The target here is a YbaB/EbfC DNA-binding family protein from Micromonosporaceae, a relative of small bacterial proteins that associate with the chromosome; the chain shown may be only one domain of it. The binder is a nanobody, a single antibody domain that grips mainly through three loops, CDR1, CDR2 and CDR3. Every structure and every binding outcome below is a model's prediction, not a measurement, and experiments could disagree. Residues are numbered sequentially along each chain as shown.

Target sequence: MWSDEAALDAAARRLDDWEAGFADRAQRARSLAARMRKLTGTAQSPDRSITATVDSSGRLLDLRLDESTRQHSAAQTARQVLATTRAAHADLLRQVTDATRDTLGDDPAGQAVIDAYRPGPGGTGA

Starting binder: QVQLVESGGGLVQAGGSLRLSCAASGFTSSTFWTWWYRQAPGKEREWVAAIYYDGSFIWYADSVKGRFTISRDNAKNTVYLQMNSLKPEDTAVYYCNVQEIRGPGTFEDYWGQGTQVTVSA

This is the structural model for those sequences.
């Protein structure tokens, strides 16, 4: 007959394993969050006159306009800035996808992170 | 080093179709854009269409929207430009460009040799 001490020891080891698993997952999440804060997305307009860079929250971090933009109407330049910024967001999503897979592999938590960065219905098209 | 092989140009009557191909290899970056540009005699080079390396984002110039379609075959690392309803004003040398993203605001460009497209009236 097993002793109650042996059963308690087994339960304690299972609890320790669960705690270690949570700690490891928390460490990976912190590592991913730190990497994600450093990510940027970047793109250029078709004539290369506009360069947009967005930070990890999708905020415009840098915008460069070459002198050649003076050849276009203000409305055309504004449309190109918006389109170039949308392209920079697409590049950001790629950077997020790479970092998430490097840190979490195929863990379902990784796909949830990637999905959180995808645009919803009507997303980056505006 | 990035290498580009363009094909598919030729002579076609107005209203006809052509499909251009740009096969690319030798990337050192995991992210890049492929662009099609064109240059008619006596005119500046102008962009036509672009596609992100994974196909998730596509641009078209207003002059070709609804007539041209850019697409990518990931298995062959090849980008296509399907040109329908061709007009004489589409006559130009068409260039493939690969733009590798090297970092924030940092890019490296590679150009193909160009392929002639001629659209007769």
């Amino acid at each position: 007959m097993w002793s109650d001490e042996a059963a308690l020891d087994a339960a304690a080891r299972r609890l320790d394993d669960w705690e270690a698993g949570f700690a490891d997952r928390a460490q990976r999440a912190r590592s991913l969050a730190a990497r994600m804060r450093k990510l940027t997305g970047t793109a250029q307009s078709p004539d290369r006159s506009i360069t947009a860079t967005v930070d990890s929250s999708g905020r415009l971090l840098d915008l460069r306009l070459d002198e050649s933009t003076r050849q276009h109407s203000a409305a055309q330049t504004a449309r190109q800035v918006l389109a170039t910024t949308r392209a920079a967001h697409a590049d950001l999503l790629r950077q997020v996808t790479d970092a998430t897979r490097d840190t979490l592999g195929d863990d379902p938590a990784g796909q949830a992170v990637i999905d959180a960065y995808r645009p919803g219905p009507g997303g980056t098209g505006a | 080093q990035v290498q580009l092989v363009e094909s598919g140009g030729g002579l076609v009557q107005a209203g006809g179709s052509l499909r251009l191909s740009c096969a690319a290899s030798g990337f050192t970056s995991s992210t890049f854009w492929t662009w099609w540009y064109r240059q008619a005699p006596g005119k500046e080079r102008e962009w036509v269409a672009a596609i992100y390396y994974d196909g998730s984002f596509i641009w078209y110039a207003d002059s070709v929207k609804g007539r041209f379609t850019i697409s990518r075959d990931n298995a062959k690392n090849t980008v296509y430009l399907q040109m329908n309803s061709l007009k004489p004003e589409d006559t130009a040398v068409y260039y493939c460009n690969v733009q590798e993203i090297r970092g924030p605001g940092t890019f490296e460009d590679y150009w193909g040799q160009g392929t002639q497209v001629t659209v007769s009236a």

In its modelled pose, the starting design sat across two neighbouring surfaces of the target. One was a helix, met along Ala83, Ala87, Ala90, Asp91 and Arg94. The other was a strand and loop region running from Thr42 through Pro46 and Arg48 to Thr51. CDR2 lay mostly on the helix: binder Tyr52 hydrogen-bonded to target Asp91 and lay against Arg94, Tyr53 also engaged Arg94, Phe57 covered Arg86, Ala87 and Ala90, and Trp59 bridged from the helix to Pro46. From CDR1, Thr31 touched Arg94, Trp33 sat on Ala87 and Trp35 on Pro46. The framework helped too, with Tyr37 and Trp47 both at Pro46. CDR3 covered the strands. There Phe107 rested on Thr42, Ala43, Gln44 and Thr51, Asn97 and Gln99 hydrogen-bonded to Arg48 and Gln44, the backbone of Gly105 bonded to Thr42 and Arg64, and Asp109 formed a salt bridge with Arg48.

The first step was Pro104 to Trp, in CDR3. The proline made only light contact with target Thr40, Thr42 and Thr53. According to the prediction, this mutation made the binder worse at holding the target, so the starting design remained the running best. The new indole lay against Thr40 and Leu61, so it did find a surface. Perhaps so large a side chain fitted poorly where a compact one had sat, though the contacts alone do not settle it.

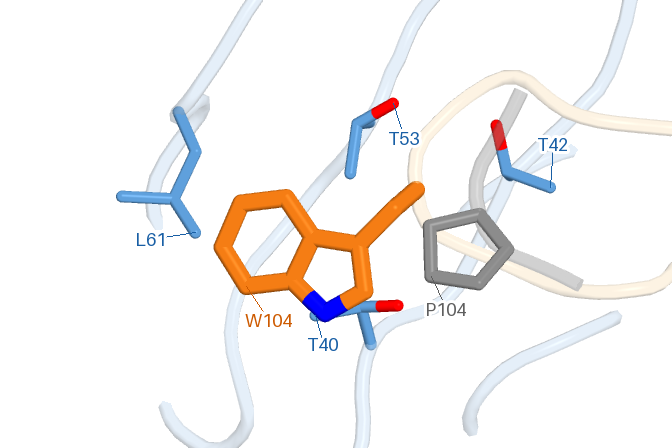
Pro104 to Trp, with the old side chain in gray, the new one in orange and target residues Thr40, Thr42, Thr53 and Leu61 in blue. The close-ups each come from a single predicted structure, whose polar contacts are dashed; the text counts only contacts that most of the models share.

The next step was Phe107 to Glu, also in CDR3. Phe107 spread its ring over target Thr42, Ala43, Gln44 and Thr51. Consider what this swap did in the model: it worsened predicted binding by a large margin, and the running best stood. The model no longer placed the binder with any confidence, so there are no new contacts to interpret. A likely reason is that a charged, non-aromatic side chain could not replace the greasy surface of the ring.

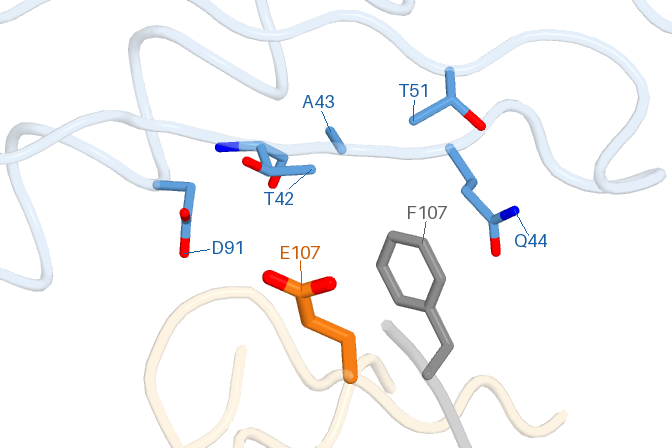
Phe107 to Glu, shown with target residues Thr42, Ala43, Gln44 and Thr51.

The same position was then changed from Phe107 to Asn, again giving up the ring over Thr42, Ala43, Gln44 and Thr51. This mutation was expected to weaken binding greatly, and it was not kept. Once more the predicted placement was too uncertain to read contacts from. Asparagine carries no charge, so charge cannot be the whole story at this position; the loss of a large aromatic group fits both results.

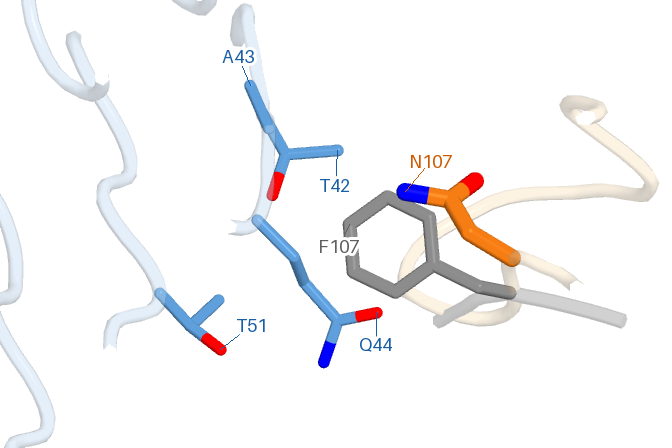
Phe107 to Asn, shown with target residues Thr42, Ala43, Gln44 and Thr51.

Phe32 to Tyr came next, in CDR1. Phe32 made no lasting contact with the target, and the mutation adds just one hydroxyl to its ring. The model suggested that it left affinity for the target higher than before, a plain gain, and Tyr32 was carried forward in the new running best. The tyrosine did not touch the target either. Elsewhere, binder Asp54 now formed a salt bridge with target Arg94, while Thr31 lost its contact with that same arginine. Any benefit was therefore indirect, and the contacts do not show how the hydroxyl produced it.

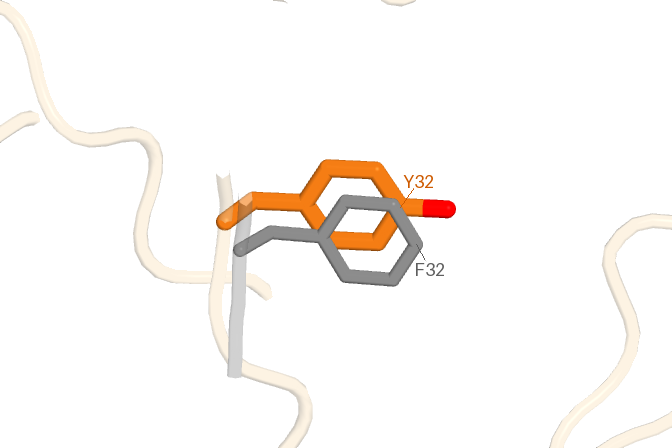
Phe32 to Tyr, a position with no target residue close enough to be drawn.

With Tyr32 in place, the next step was Tyr52 to Ile, in CDR2. Tyr52 hydrogen-bonded to target Asp91 and lay against both Asp91 and Arg94. With isoleucine there, the binder was expected to bind far less tightly, and the running best was unchanged. Ile52 rested on Ala90 instead, and Thr31 regained its contact with Arg94. Isoleucine is greasy but cannot hydrogen-bond through its side chain, so the lost partnership with Asp91 probably mattered.

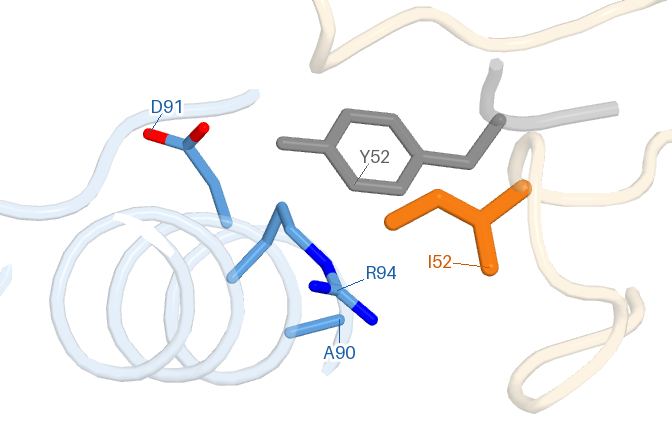
Tyr52 to Ile, shown with target residues Ala90, Asp91 and Arg94.

Tyr52 to Arg followed, starting from the same tyrosine and the same contacts with Asp91 and Arg94. When it was introduced, the complex was predicted to be weaker, and the mutation was dropped. Arg52 did gain a salt bridge with Asp91, along with a hydrogen bond to the backbone of Ala90, and binder Trp47 picked up a contact with target Asp47. But the salt bridge between Asp54 and Arg94 disappeared. A second positive charge near Arg94 may have been unwelcome, offsetting the attraction to Asp91.

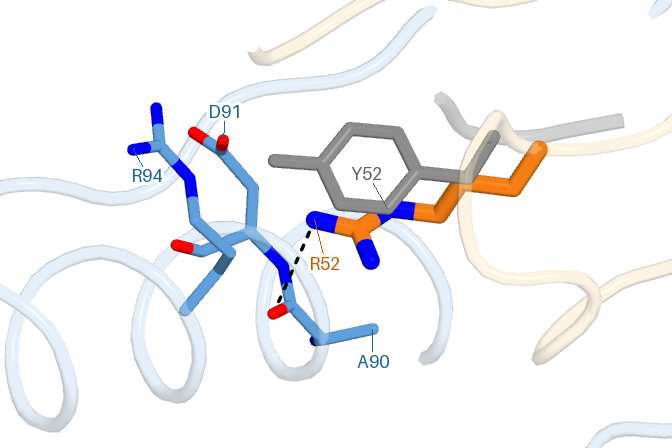
Tyr52 to Arg in the Tyr32 background, shown with target residues Ala90, Asp91 and Arg94.

The next mutation was Trp59 to Val, at the end of CDR2. Trp59 reached across target Gln44, Ser45, Pro46, Ala83, Thr84 and Ala87, linking the loop to the helix. According to the prediction, valine made the binder worse at holding the target, and Trp59 stayed. Only the contact with Pro46 survived. The simplest reading is size: valine is too small to cover both surfaces.

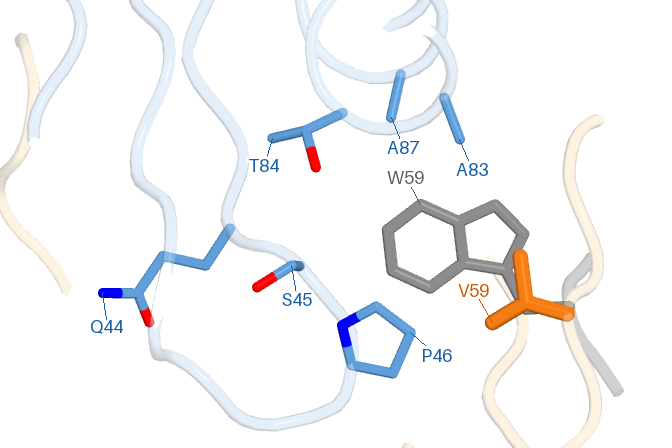
Trp59 to Val, shown with target residues Gln44, Ser45, Pro46, Ala83, Thr84 and Ala87.

Asn97 to Trp, in CDR3, was tried next. Asn97 hydrogen-bonded to target Arg48. Consider the effect of this exchange, which was to worsen predicted binding severely; the running best held. The model gave no placement it trusted, so the new contacts are unknown. Tryptophan is much bulkier than asparagine, and crowding beside Arg48 is a plausible cause.

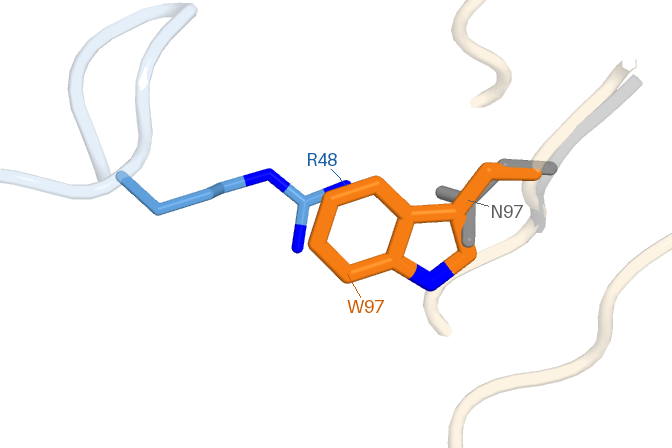
Asn97 to Trp, with the variant laid onto the earlier design's pose and target residue Arg48 shown.

The following step was Asp54 to Trp, in CDR2. Asp54 held target Arg94 through a salt bridge. The mutation was expected to leave binding about as it was, so it was not carried forward. Trp54 lay over Leu93 and Arg94, while Tyr53 lost its hydrogen bond to Arg94. Aromatic contact with the arginine may have roughly made up for the missing charge pair.

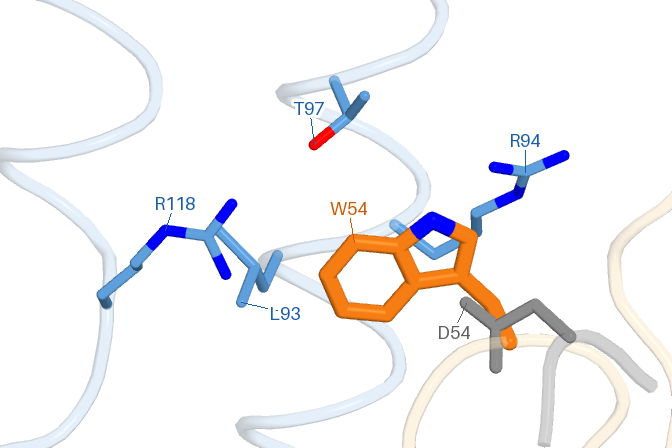
Asp54 to Trp, shown with target residues Leu93, Arg94, Thr97 and Arg118.

Next came Gly105 to Thr, in CDR3, where the glycine's backbone hydrogen-bonded to target Thr42. The model suggested that this left affinity for the target lower than before, and the glycine was kept. The backbone bond was gone, and Thr105 only grazed Thr42 and Thr53. The added side chain probably got in the way of the close approach that glycine allows.

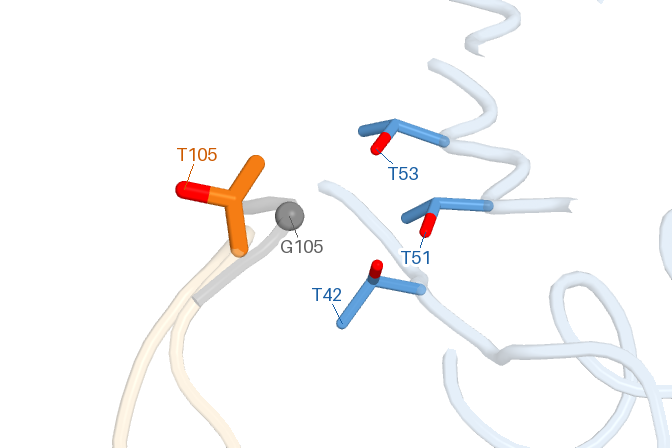
Gly105 to Thr, shown with target residues Thr42, Thr51 and Thr53.

Tyr53 to Asn was then tested in CDR2. Tyr53 hydrogen-bonded to target Arg94 and rested against it. With asparagine, the binder was expected to bind about as tightly, and the running best did not change. Asn53 made no lasting contact with the target. The tyrosine's contacts therefore seemed to contribute little overall, perhaps because Tyr52 and Asp54 already engaged Arg94.

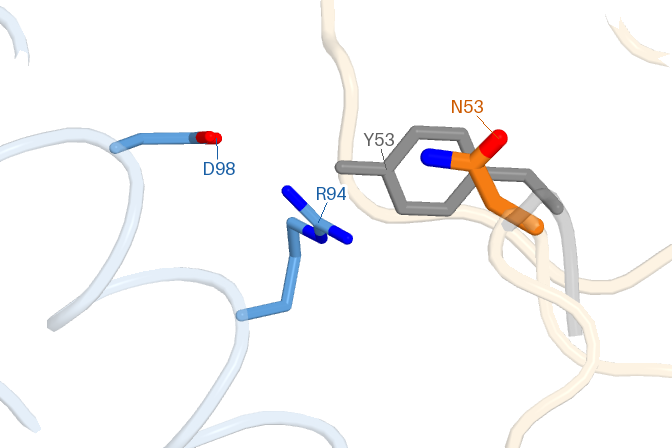
Tyr53 to Asn, shown with target residues Arg94 and Asp98.

Phe57 to Val, further along CDR2, was next. Phe57 covered target Arg86, Ala87 and Ala90. When valine was introduced, the complex was predicted to be tighter, a plain gain, and Val57 joined Tyr32 in the running best. Yet Val57 made only slight contact with Ala90, and Tyr53 lost its hydrogen bond to Arg94. In CDR3, Ile101 gained a contact with Thr42. The local contacts shrank, so they do not explain the gain; a smaller side chain may have let the rest of the interface settle better.

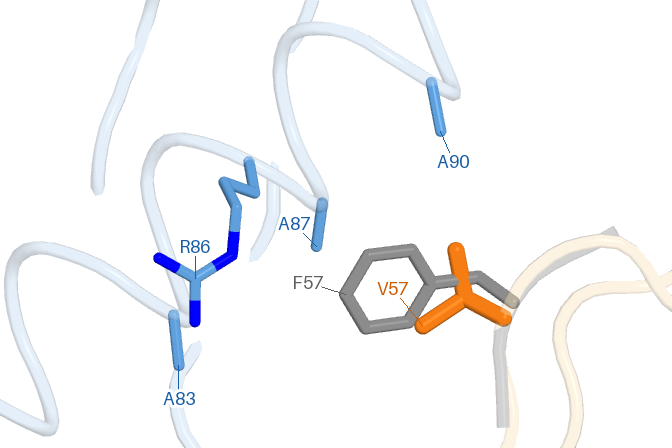
Phe57 to Val, shown with target residues Ala83, Arg86, Ala87 and Ala90.

Tyr52 to Arg was then repeated in this new background, where Tyr52 still bonded to Asp91 and lay against Asp91 and Arg94. According to the prediction, it made the binder far worse at holding the target, and Tyr52 was retained. Arg52 again paired with Asp91 and bonded to the backbone of Ala90. Tyr37 gained a hydrogen bond to the backbone of Pro46 and Tyr53 one to Arg94, while Thr31 lost its bond to Asp91. Those gains did not compensate, which again suggests that a positive charge suits the neighbourhood of Arg94 poorly.

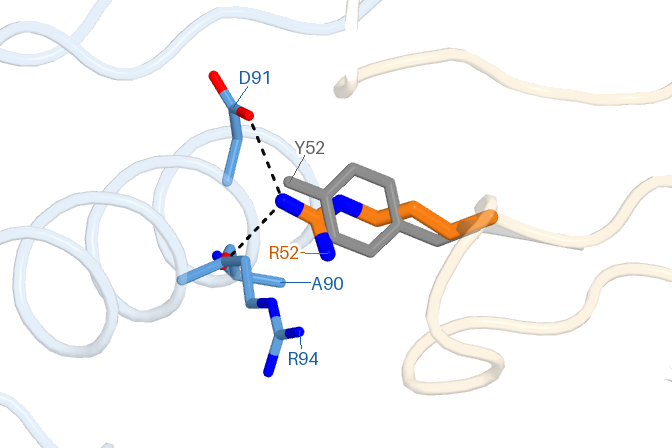
Tyr52 to Arg in the Tyr32 and Val57 background, shown with target residues Ala90, Asp91 and Arg94.

Trp35 to Tyr, in CDR1, came next. Trp35 rested on target Pro46. Consider this as a trade of one aromatic for another, which left predicted binding about the same; the tryptophan stayed in the running best. Tyr35 kept the contact with Pro46 and added one with Arg48. Either flat ring seems able to cover the proline.

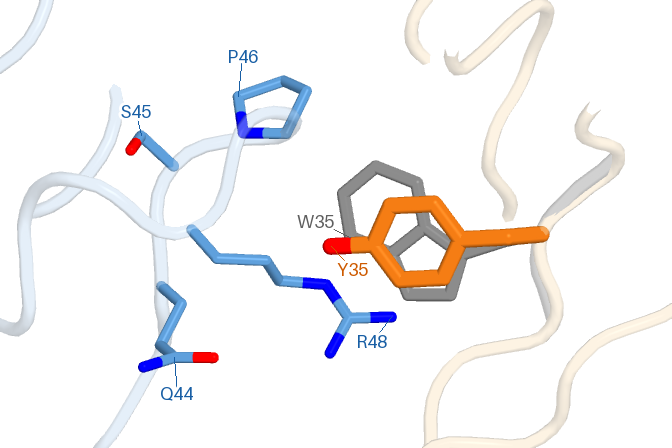
Trp35 to Tyr, shown with target residues Gln44, Ser45, Pro46 and Arg48.

The following step returned to CDR3 with Phe107 to Lys, the phenylalanine still seated on Thr42, Ala43, Gln44 and Thr51. The mutation was expected to weaken binding greatly, and it was rejected. The binder's placement again became unreliable in the model. Lysine has a long side chain but no ring, so length alone did not appear to substitute for an aromatic surface.

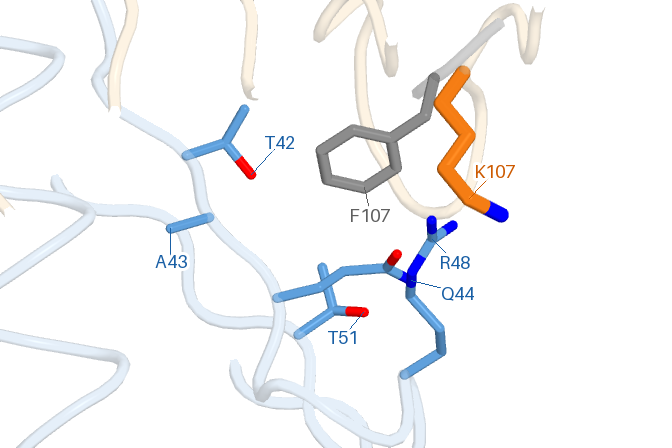
Phe107 to Lys, with the variant laid onto the earlier design's pose and target residues Thr42, Ala43, Gln44, Arg48 and Thr51 shown.

Tyr53 to Ser came next. In the running best, Tyr53 now lay against target Arg94 and hydrogen-bonded to Asp98. The model suggested that serine left affinity for the target higher than before, a plain gain, and Ser53 was carried forward with Tyr32 and Val57. Ser53 itself made no lasting contact. Instead, Ser30 hydrogen-bonded to Asp98, Thr31 moved from its bond with Asp91 to a contact with Gln95, and Ile101 reached Asp91, while Pro104 let go of Thr40. Removing the bulky tyrosine may have made room for CDR1 to approach the helix.

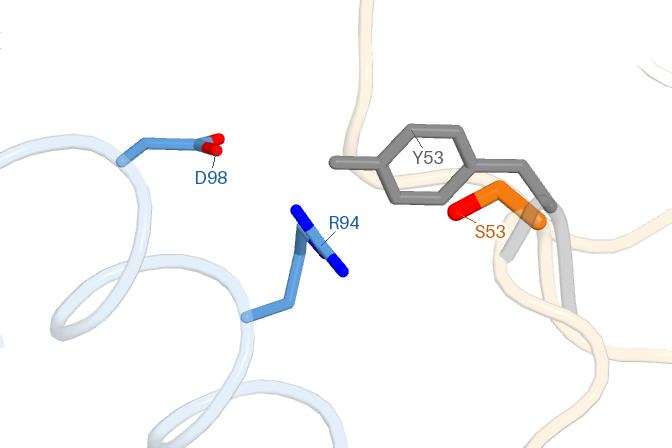
Tyr53 to Ser, shown with target residues Arg94 and Asp98.

Tyr52 to Arg was tried once more, now beside Ser53, with Tyr52 holding the same contacts to Asp91 and Arg94. With arginine, the binder was expected to bind far less tightly, so the running best stood. Arg52 formed its salt bridge with Asp91 and touched Ala90, but its positive charge sat close to that of Arg94. Thr31 lost Gln95, and Asp54 lost its close packing against Arg94. Repulsion between the two arginines is the likeliest reason.

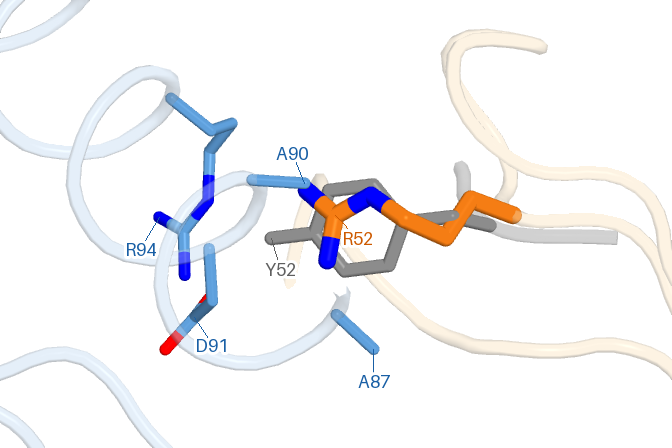
Tyr52 to Arg in the Tyr32, Val57 and Ser53 background, shown with target residues Ala87, Ala90, Asp91 and Arg94.

The overall best was therefore the starting design with three mutations, Phe32 to Tyr, Phe57 to Val and Tyr53 to Ser. It was predicted to bind far better than the start, in a pose the model held with confidence.

Final binder: QVQLVESGGGLVQAGGSLRLSCAASGFTSSTYWTWWYRQAPGKEREWVAAIYSDGSVIWYADSVKGRFTISRDNAKNTVYLQMNSLKPEDTAVYYCNVQEIRGPGTFEDYWGQGTQVTVSA

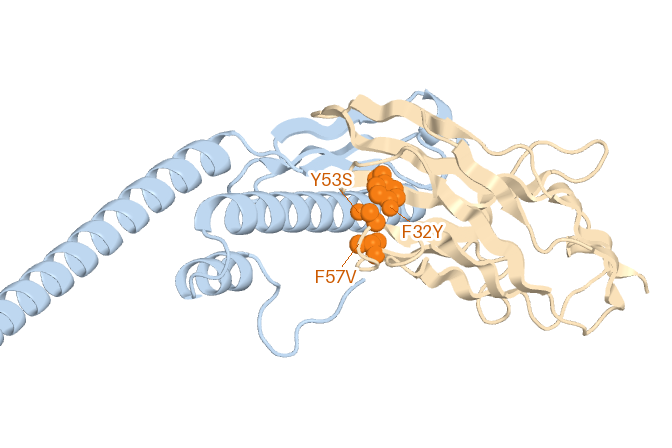
The whole final complex, with the target in pale blue, the binder in pale orange and the side chains that differ from the start as orange spheres.

Taken together, the predictions favor a binder that covers both the helix and the strands of this target. On the strands, position 107 carries much of the interface and wants a large aromatic: acidic, basic and small polar replacements all failed there, though no other aromatic was tried. Close by, the predictions favor keeping glycine at 105, the modest asparagine at 97 beside Arg48, and proline rather than tryptophan at 104. At Pro46, position 35 accepts either tryptophan or tyrosine, while position 59 needs more breadth than valine offers.

On the helix, position 52 wants tyrosine, which can hydrogen-bond to Asp91 and lie against Arg94 at once. A greasy side chain lost the first, and arginine, despite pairing with Asp91, was unfavorable in every background tried. Position 54 is more forgiving, since aspartate and tryptophan both engaged Arg94. Bulk is not always helpful here: valine was favored over phenylalanine at 57, and serine over tyrosine at 53, where asparagine had been neutral in an earlier background. Tyrosine at 32 was favored without touching the target, for reasons the contacts leave open. What the predictions advise against is giving up the aromatic at 107, adding positive charge near Arg94, and crowding the tight spots in CDR3.